A nanobody against a DUF1203 domain-containing protein from Kordiimonas

The starting design is a nanobody (VHH) modelled against a largely loop-built surface of a DUF1203 domain-containing protein from Kordiimonas. All structures and binding effects here are computed, and only experiment could confirm them.

Target sequence: MTFVVTGLDAGQFEHLYGLSDDELMAKGARAYVSDAHPGFPCRVQLKDMQPGSRVILLNYAHLDVPTPYNSKHAIFVTDGAVTQTPEPGQVPEILKIRQLVSLRAFDAAHMMVDARVVAGNETADIVRSLFADQQVSYIHAHTAGRGCYLARIDRA

Starting nanobody, numbered sequentially along the chain: QVQLVESGGGLVQPGGSLRLSCAASGFTFSIHSMSWVRQAPGEGFEWVSSIGFEGDTYDGDSAKGRFTTSRDDAKNTLYLQMSNLQPEDTGVYYCATGGSYGDVKKYKSWGQGTQVTVSS

Predicted starting complex, target first:
């Protein structure tokens, strides 16, 4: 079996691009200039931005469902980010580069049925293992530290 | 003016533990990445670990499984909890900010260091 990792679509965030710090603050967002790599993962481009990149921190409802797992969290999106479409079986940098990544498996009713914290370079193997259980409908990847959403993973 | 001051070093027996601290001032600590670097006697700098804005940690080979990096943004303090110390861990430990993790020559601000000595 194979899988696909999906980043967020840029269209959701284009209304924030190019806004001043004050305009972003009025929308509940914040701009930062990245100071290190890794450390500023863009959820649209599926990679950590190089130092000196303008990134927007915003609250995103990554699991907007009527279950106890309804969730939102702060995420980074690069100012001007362009949507990426990884090939099936490809694990993008945003996951591979993590020392640890949290993989959360959900069933079709949006209930969490399994979870693993693994090295980012183990993502492909663990995703395949999780999808061997037919209950698993999709997987979300999160940072291990603050628990911020990174990406969605589906069977392909 | 960025200032980084390490403390908590000392003499410890093999297998022992130490907790290093780095007090930071002169910048907004909570939005900056922080790193630990060490230098053994007669050797170059070795990246130990880093911790980023989102709280993720990244460990060099020497730290994996033994050292834990954390930060307390309310106290502007970076920590390195070291366990199962061995003589090879002897050296001066520095905290630093800026640059890419693992690339010590790109770090922009450094502390003065704290000595860790692991010896019977």
């Amino acid at each position: 079996m194979t899988f696909v990792v999906t980043g967020l679509d840029a269209g959701q965030f284009e209304h924030l691009y190019g806004l001043s710090d004050d305009e972003l603050m009025a929308k509940g967002a914040r701009a930062y200039v990245s100071d290190a790599h890794p450390g500023f993962p863009c959820r649209v481009q599926l990679k950590d931005m190089q130092p000196g990149s303008r990134v927007i921190l915003l609250n995103y409802a990554h699991l907007d469902v009527p279950t106890p797992y309804n969730s939102k969290h702060a995420i980074f999106v690069t100012d001007g980010a362009v949507t990426q479409t990884p090939e099936p079986g490809q694990v993008p940098e945003i996951l591979k580069i993590r020392q640890l990544v949290s993989l959360r498996a959900f069933d079709a009713a949006h209930m969490m049925v399994d979870a693993r914290v693994v090295a980012g370079n183990e993502t492909a193997d663990i995703v395949r293992s999780l999808f061997a259980d037919q209950q698993v409908s999709y997987i979300h990847a999160h940072t291990a530290g603050r628990g911020c959403y990174l990406a969605r993973i589906d069977r392909a | 003016q960025v200032q980084l001051v390490e403390s908590g070093g000392g003499l410890v027996q093999p297998g022992g533990s130490l907790r290093l601290s780095c007090a930071a001032s002169g910048f907004t600590f909570s939005i900056h990445s922080m790193s630990w670097v060490r230098q053994a006697p007669g050797e170059g700098f070795e990246w130990v670990s880093s911790i980023g804005f989102e709280g993720d940690t990244y460990d060099g080979d020497s730290a994996k499984g033994r050292f834990t990096t954390s930060r307390d943004d309310a106290k502007n303090t970076l920590y390195l909890q070291m366990s199962n110390l061995q003589p090879e861990d002897t050296g001066v430990y520095y905290c630093a900010t800026g640059g890419s993790y693992g690339d010590v020559k790109k770090y922009k601000s450094w502390g003065q260091g704290t000595q860790v000595t692991v010896s019977s």

The binder's CDR1 and CDR3 meet the target's strand residue Y32 and its loop from D35 to P38. CDR2 reaches the hydrophobic L57 and F76 of the target and forms salt bridges with its R43 and R98, while framework D73 pairs with target R146.

The first step makes three substitutions: S to K at position 33 in CDR1, E to W at position 54 in CDR2, and G to Y at position 99 in CDR3. S33 and the G99 backbone hydrogen-bond to target D35, while E54 rests on the target's P41 and C148, pairs with R43 and bonds to the R146 backbone. The variant comes out far behind in the prediction, with no reliable binding mode. Larger side chains may crowd the interface, but none can be blamed individually.

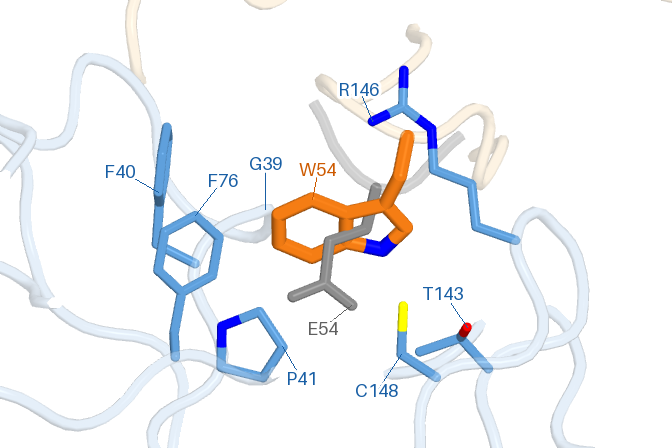
E to W at position 54, with the variant laid onto the earlier pose near target P41, F76 and C148; the old side chain is gray, the new one orange and the target blue. These views use one predicted model apiece and draw its polar contacts as dashes; only those that persist from model to model count as bonds in the text.

Next comes I to W at position 31, where the CDR1 isoleucine leans on target Y32. This comes out behind in the prediction, and its placement is uncertain. The indole may be too bulky for the site.

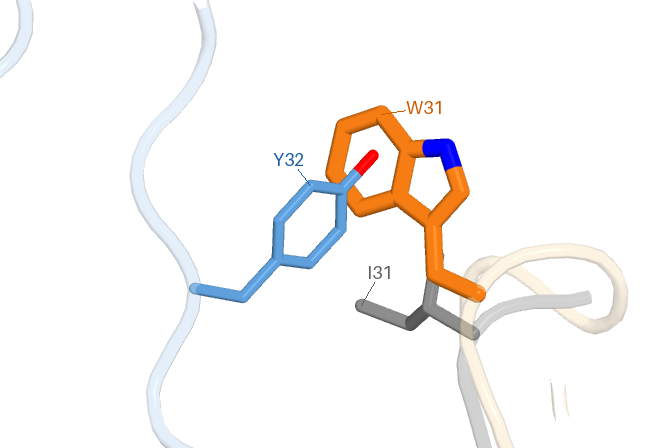
I to W at position 31, beside target Y32.

E to D at position 54 shortens the side chain that pairs with target R43. It too falls behind in the prediction and finds no dependable pose. Since the charge is unchanged, glutamate's reach probably matters.

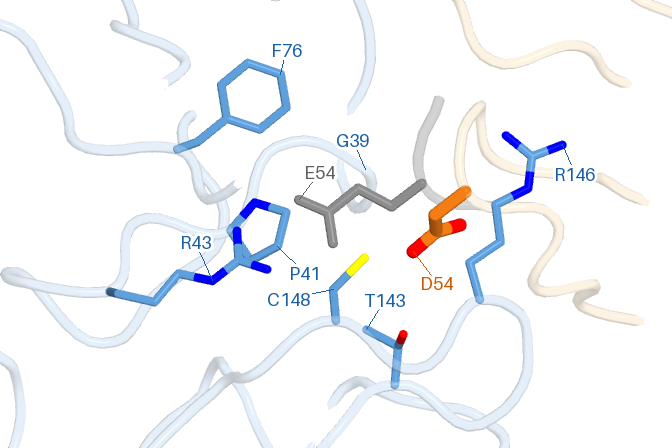
E to D at position 54, with target P41, R43, R146 and C148.

In CDR3, Y to E at position 101 replaces a tyrosine that lies against the target's A36, H37 and P38 and hydrogen-bonds to their stretch of backbone. The variant comes out ahead in the prediction and becomes the current lead. E101 keeps the backbone bond to target H37 and the contact with P38. Binder S33 and S50 now engage P38 too, and F53 bonds to the backbone of target G39, although some CDR2 contacts with the target's R146 and Q99 are lost. Removing the ring may let the binder settle differently around this loop.

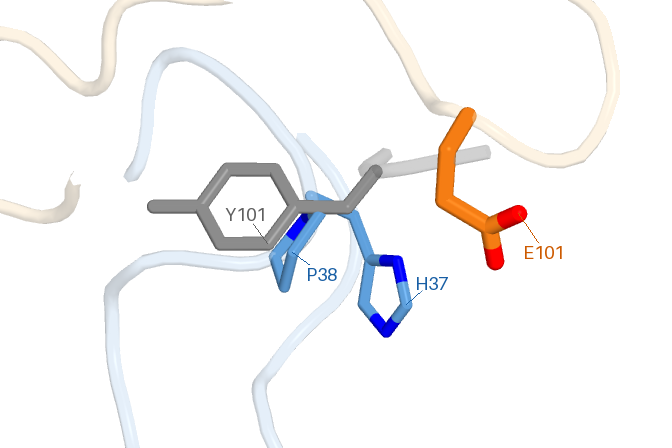
Y to E at position 101, with the old binder laid onto the new pose beside target H37 and P38.

Y to F at position 58 removes a CDR2 hydroxyl. In the current lead, this tyrosine sits against the target's P38, G39 and I97 and both touches and hydrogen-bonds to D48 and R98. The prediction puts phenylalanine ahead, and it is carried forward. The ring still meets P38, G39, I97 and R98, without the hydrogen bonds. Those bonds perhaps did not repay the cost of taking a hydroxyl out of water.

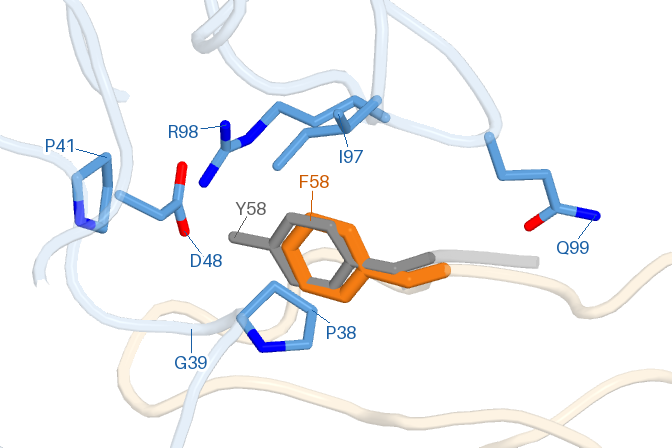
Y to F at position 58, among target P38, G39, D48, I97 and R98.

The following step combines E to A at position 54, D to L at position 56 and T to P at position 57. E54 and D56 form the salt bridges to target R43 and R98, and T57 hydrogen-bonds to target Q99 through backbone and side chain. The combination lands far behind in the prediction, without a trustworthy pose. Both acids are gone and proline lacks a backbone NH, so several causes are plausible.

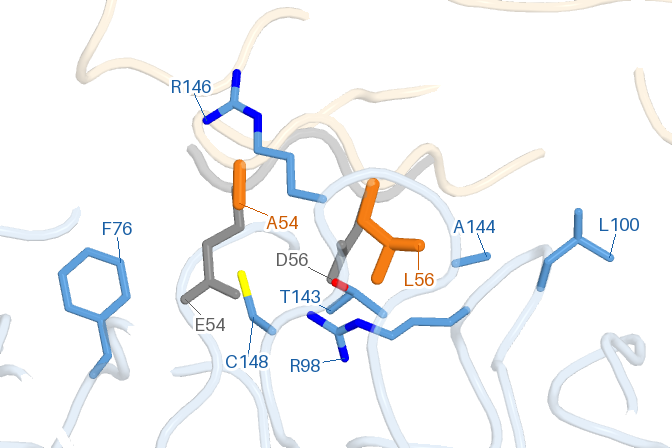
E to A at position 54 and D to L at position 56, with the variant laid onto the earlier pose near target F76, R98 and R146.

F to Q at position 58 puts an amide where the ring meets the target's P38, G39, I97 and R98. It comes out far behind in the prediction, and no convincing complex forms. A flexible polar group is probably a poor substitute for a flat hydrophobic face.

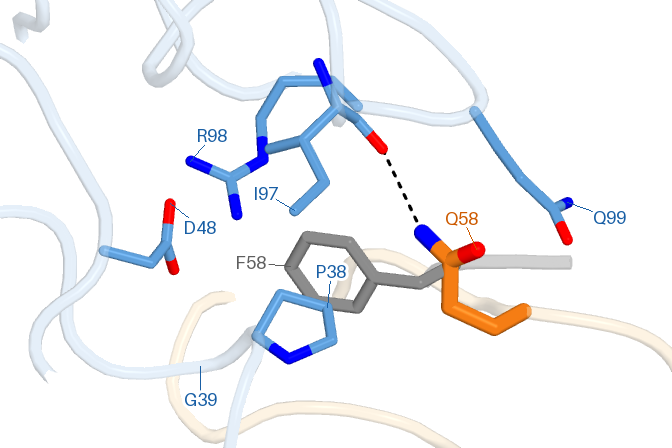
F to Q at position 58, near target P38, I97 and R98.

Another step joins I to V at position 31, S to A at position 33 and G to D at position 102. I31 touches target Y32, S33 bonds to target D35 and the P38 backbone, and G102 in CDR3 has no lasting contact. Together they come out ahead in the prediction, giving a new current lead. V31 still meets Y32, A33 keeps the backbone bond to D35 but gives up the bond to P38, and D102 makes no stable contact. These changes neither explain the gain nor show which substitution supplies it.

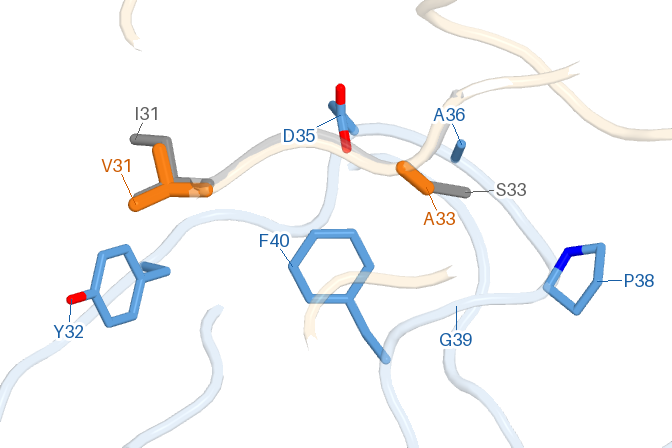
S to A at position 33 and I to V at position 31, with target Y32, D35 and P38.

E to F at position 54 offers a ring in place of the glutamate, which now touches the target's P41, F76 and C148 while pairing with R43. The result is behind in the prediction. F54 lies against target L57, F76 and C148, but the salt bridge disappears, as does the backbone bond from binder F53 to target R146. Hydrophobic contact apparently cannot make up for these losses.

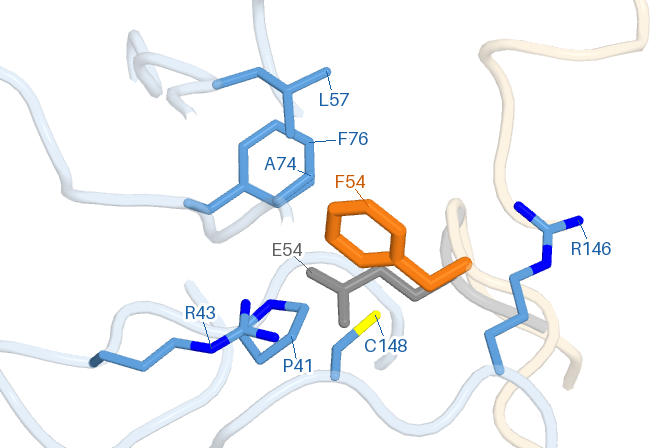
E to F at position 54, among target R43, L57, F76 and C148.

G to T at position 99 adds a branched side chain where the CDR3 backbone bonds to the target's D35 and H37. In the prediction it comes out behind. Those bonds survive, but binder S50 loses target P38, and E101 loses side-chain contact with target H37. The added bulk may disturb how its neighbours fit.

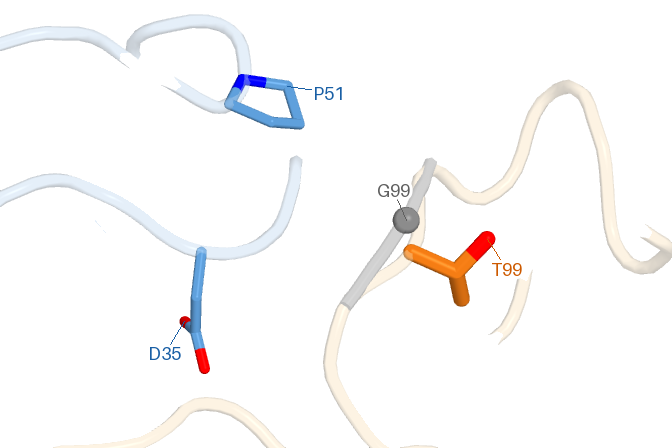
G to T at position 99, near target D35 and P51.

T to A at position 57 removes the side-chain hydrogen bond to target Q99. The variant comes out about level in the prediction, and the current lead keeps its threonine. Alanine retains the backbone bond and touches Q99, suggesting that the hydroxyl contributes little.

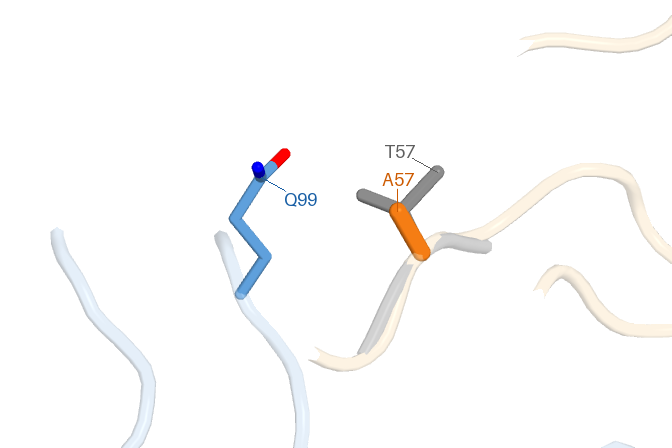
T to A at position 57, beside target Q99.

In CDR1, H to Y at position 32 replaces a histidine that touches and hydrogen-bonds to target D35. The prediction leaves this variant far behind, with no settled pose. The longer tyrosine may be unable to reproduce histidine's fit against the aspartate.

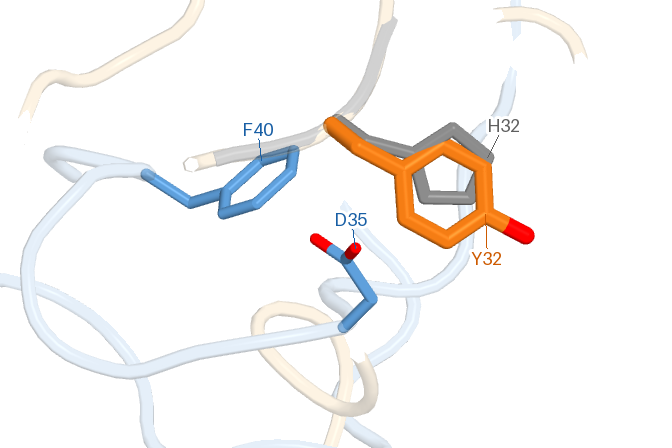
H to Y at position 32, with the variant laid onto the earlier pose near target D35 and F40.

V to E at position 31, T to D at position 57 and G to F at position 99 are then tried together. The old residues contact the target at Y32, at Q99, and at D35 and H37, respectively. This set comes out far behind in the prediction and cannot be placed reliably. Bulk at position 99 is a suspect, given the threonine result, but either new charge could also contribute.

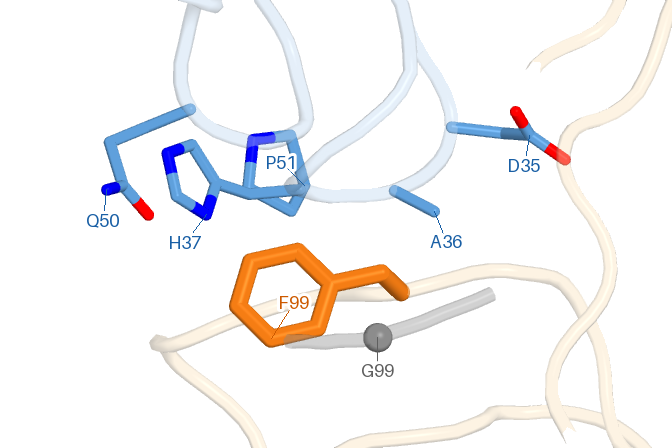
G to F at position 99, with the variant laid onto the earlier pose near target D35, H37, Q50 and P51.

F to L at position 58 keeps a hydrophobic side chain against the target's P38, G39, I97 and R98. Leucine finishes far behind in the prediction, lacking a credible pose. Taken with glutamine, this suggests that the site needs an aromatic ring and that hydrophobicity alone is insufficient.

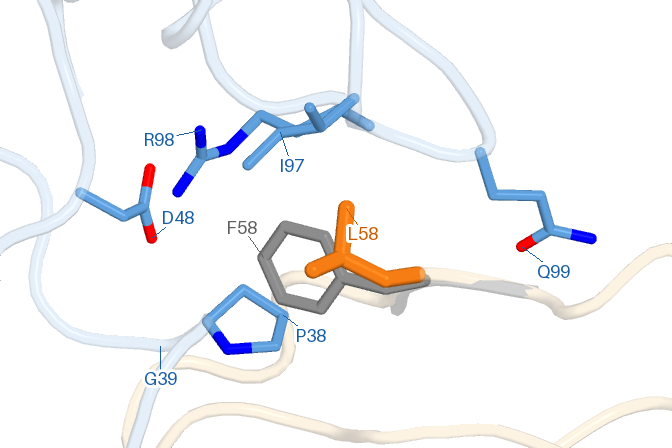
F to L at position 58, with the variant laid onto the earlier pose near target P38, I97 and R98.

E to D at position 54 is tried again in the current lead, where the glutamate still pairs with target R43. It comes out far behind in the prediction. The pose shifts and D54 holds no lasting contact. Binder A33 loses its bond to target D35, and F53 parts from the target's Y32 and G39. Glutamate's length therefore seems to help position the wider interface.

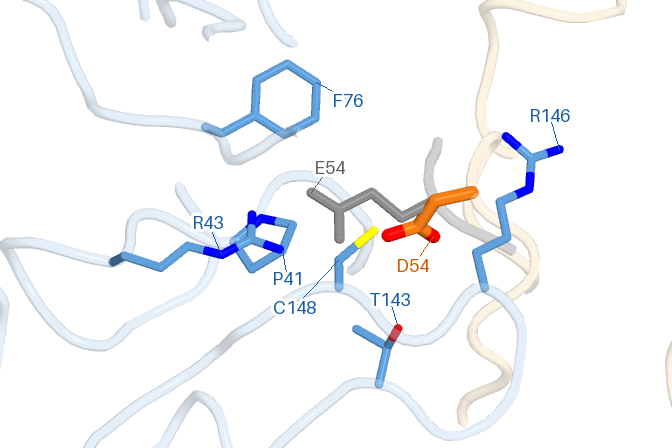
E to D at position 54, with target P41, R43, F76 and C148.

F to L at position 29 alters a CDR1 residue that has no stable contact with the target. This comes out ahead in the prediction and is kept. L29 makes none either, but binder A33 now rests on the target's A36 and F40, and G98 gains a backbone bond to target D35. The binder's D73 loses its salt bridge to target R146, and T97 its bond to D35. The effect is probably indirect, through a change in how CDR1 sits.

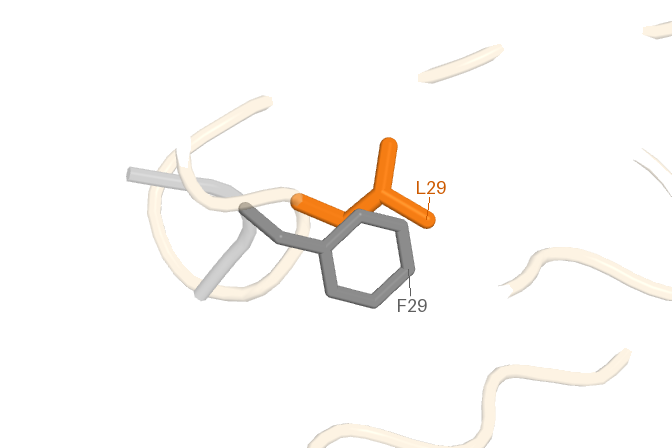
F to L at position 29, with no target residue close enough to be drawn.

This design is the best overall, far ahead of the start in the prediction and with a confidently modelled interface. It carries L29, V31, A33, F58, E101 and D102.

Final nanobody: QVQLVESGGGLVQPGGSLRLSCAASGFTLSVHAMSWVRQAPGEGFEWVSSIGFEGDTFDGDSAKGRFTTSRDDAKNTLYLQMSNLQPEDTGVYYCATGGSEDDVKKYKSWGQGTQVTVSS

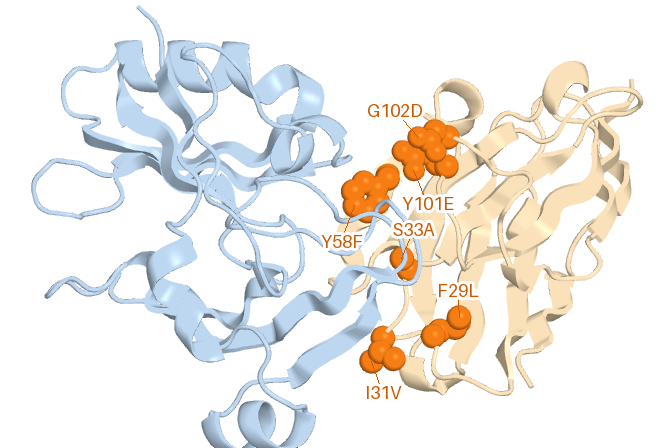
The final complex, with the target pale blue, the binder pale orange and side chains that differ from the start as orange spheres.

The predictions favor a binder with glutamate at position 54 to reach target R43, phenylalanine at position 58 against the target's P38, G39, I97 and R98, and histidine at position 32 beside target D35. Along the target's D35 to P38 loop, they favor backbone hydrogen bonds, with glycine at binder position 99 and glutamate over tyrosine at 101. Leucine is preferred to phenylalanine at 29, compact side chains suit 31 and 33, and 57 accepts threonine or alanine. Binder F53 on the target's hydrophobic patch and D56 paired with target R98 also carry the modelled interface, though neither is tested alone. The predictions argue against shortening or neutralizing E54, removing the ring at 58, and adding bulk at 31, 32 or 99.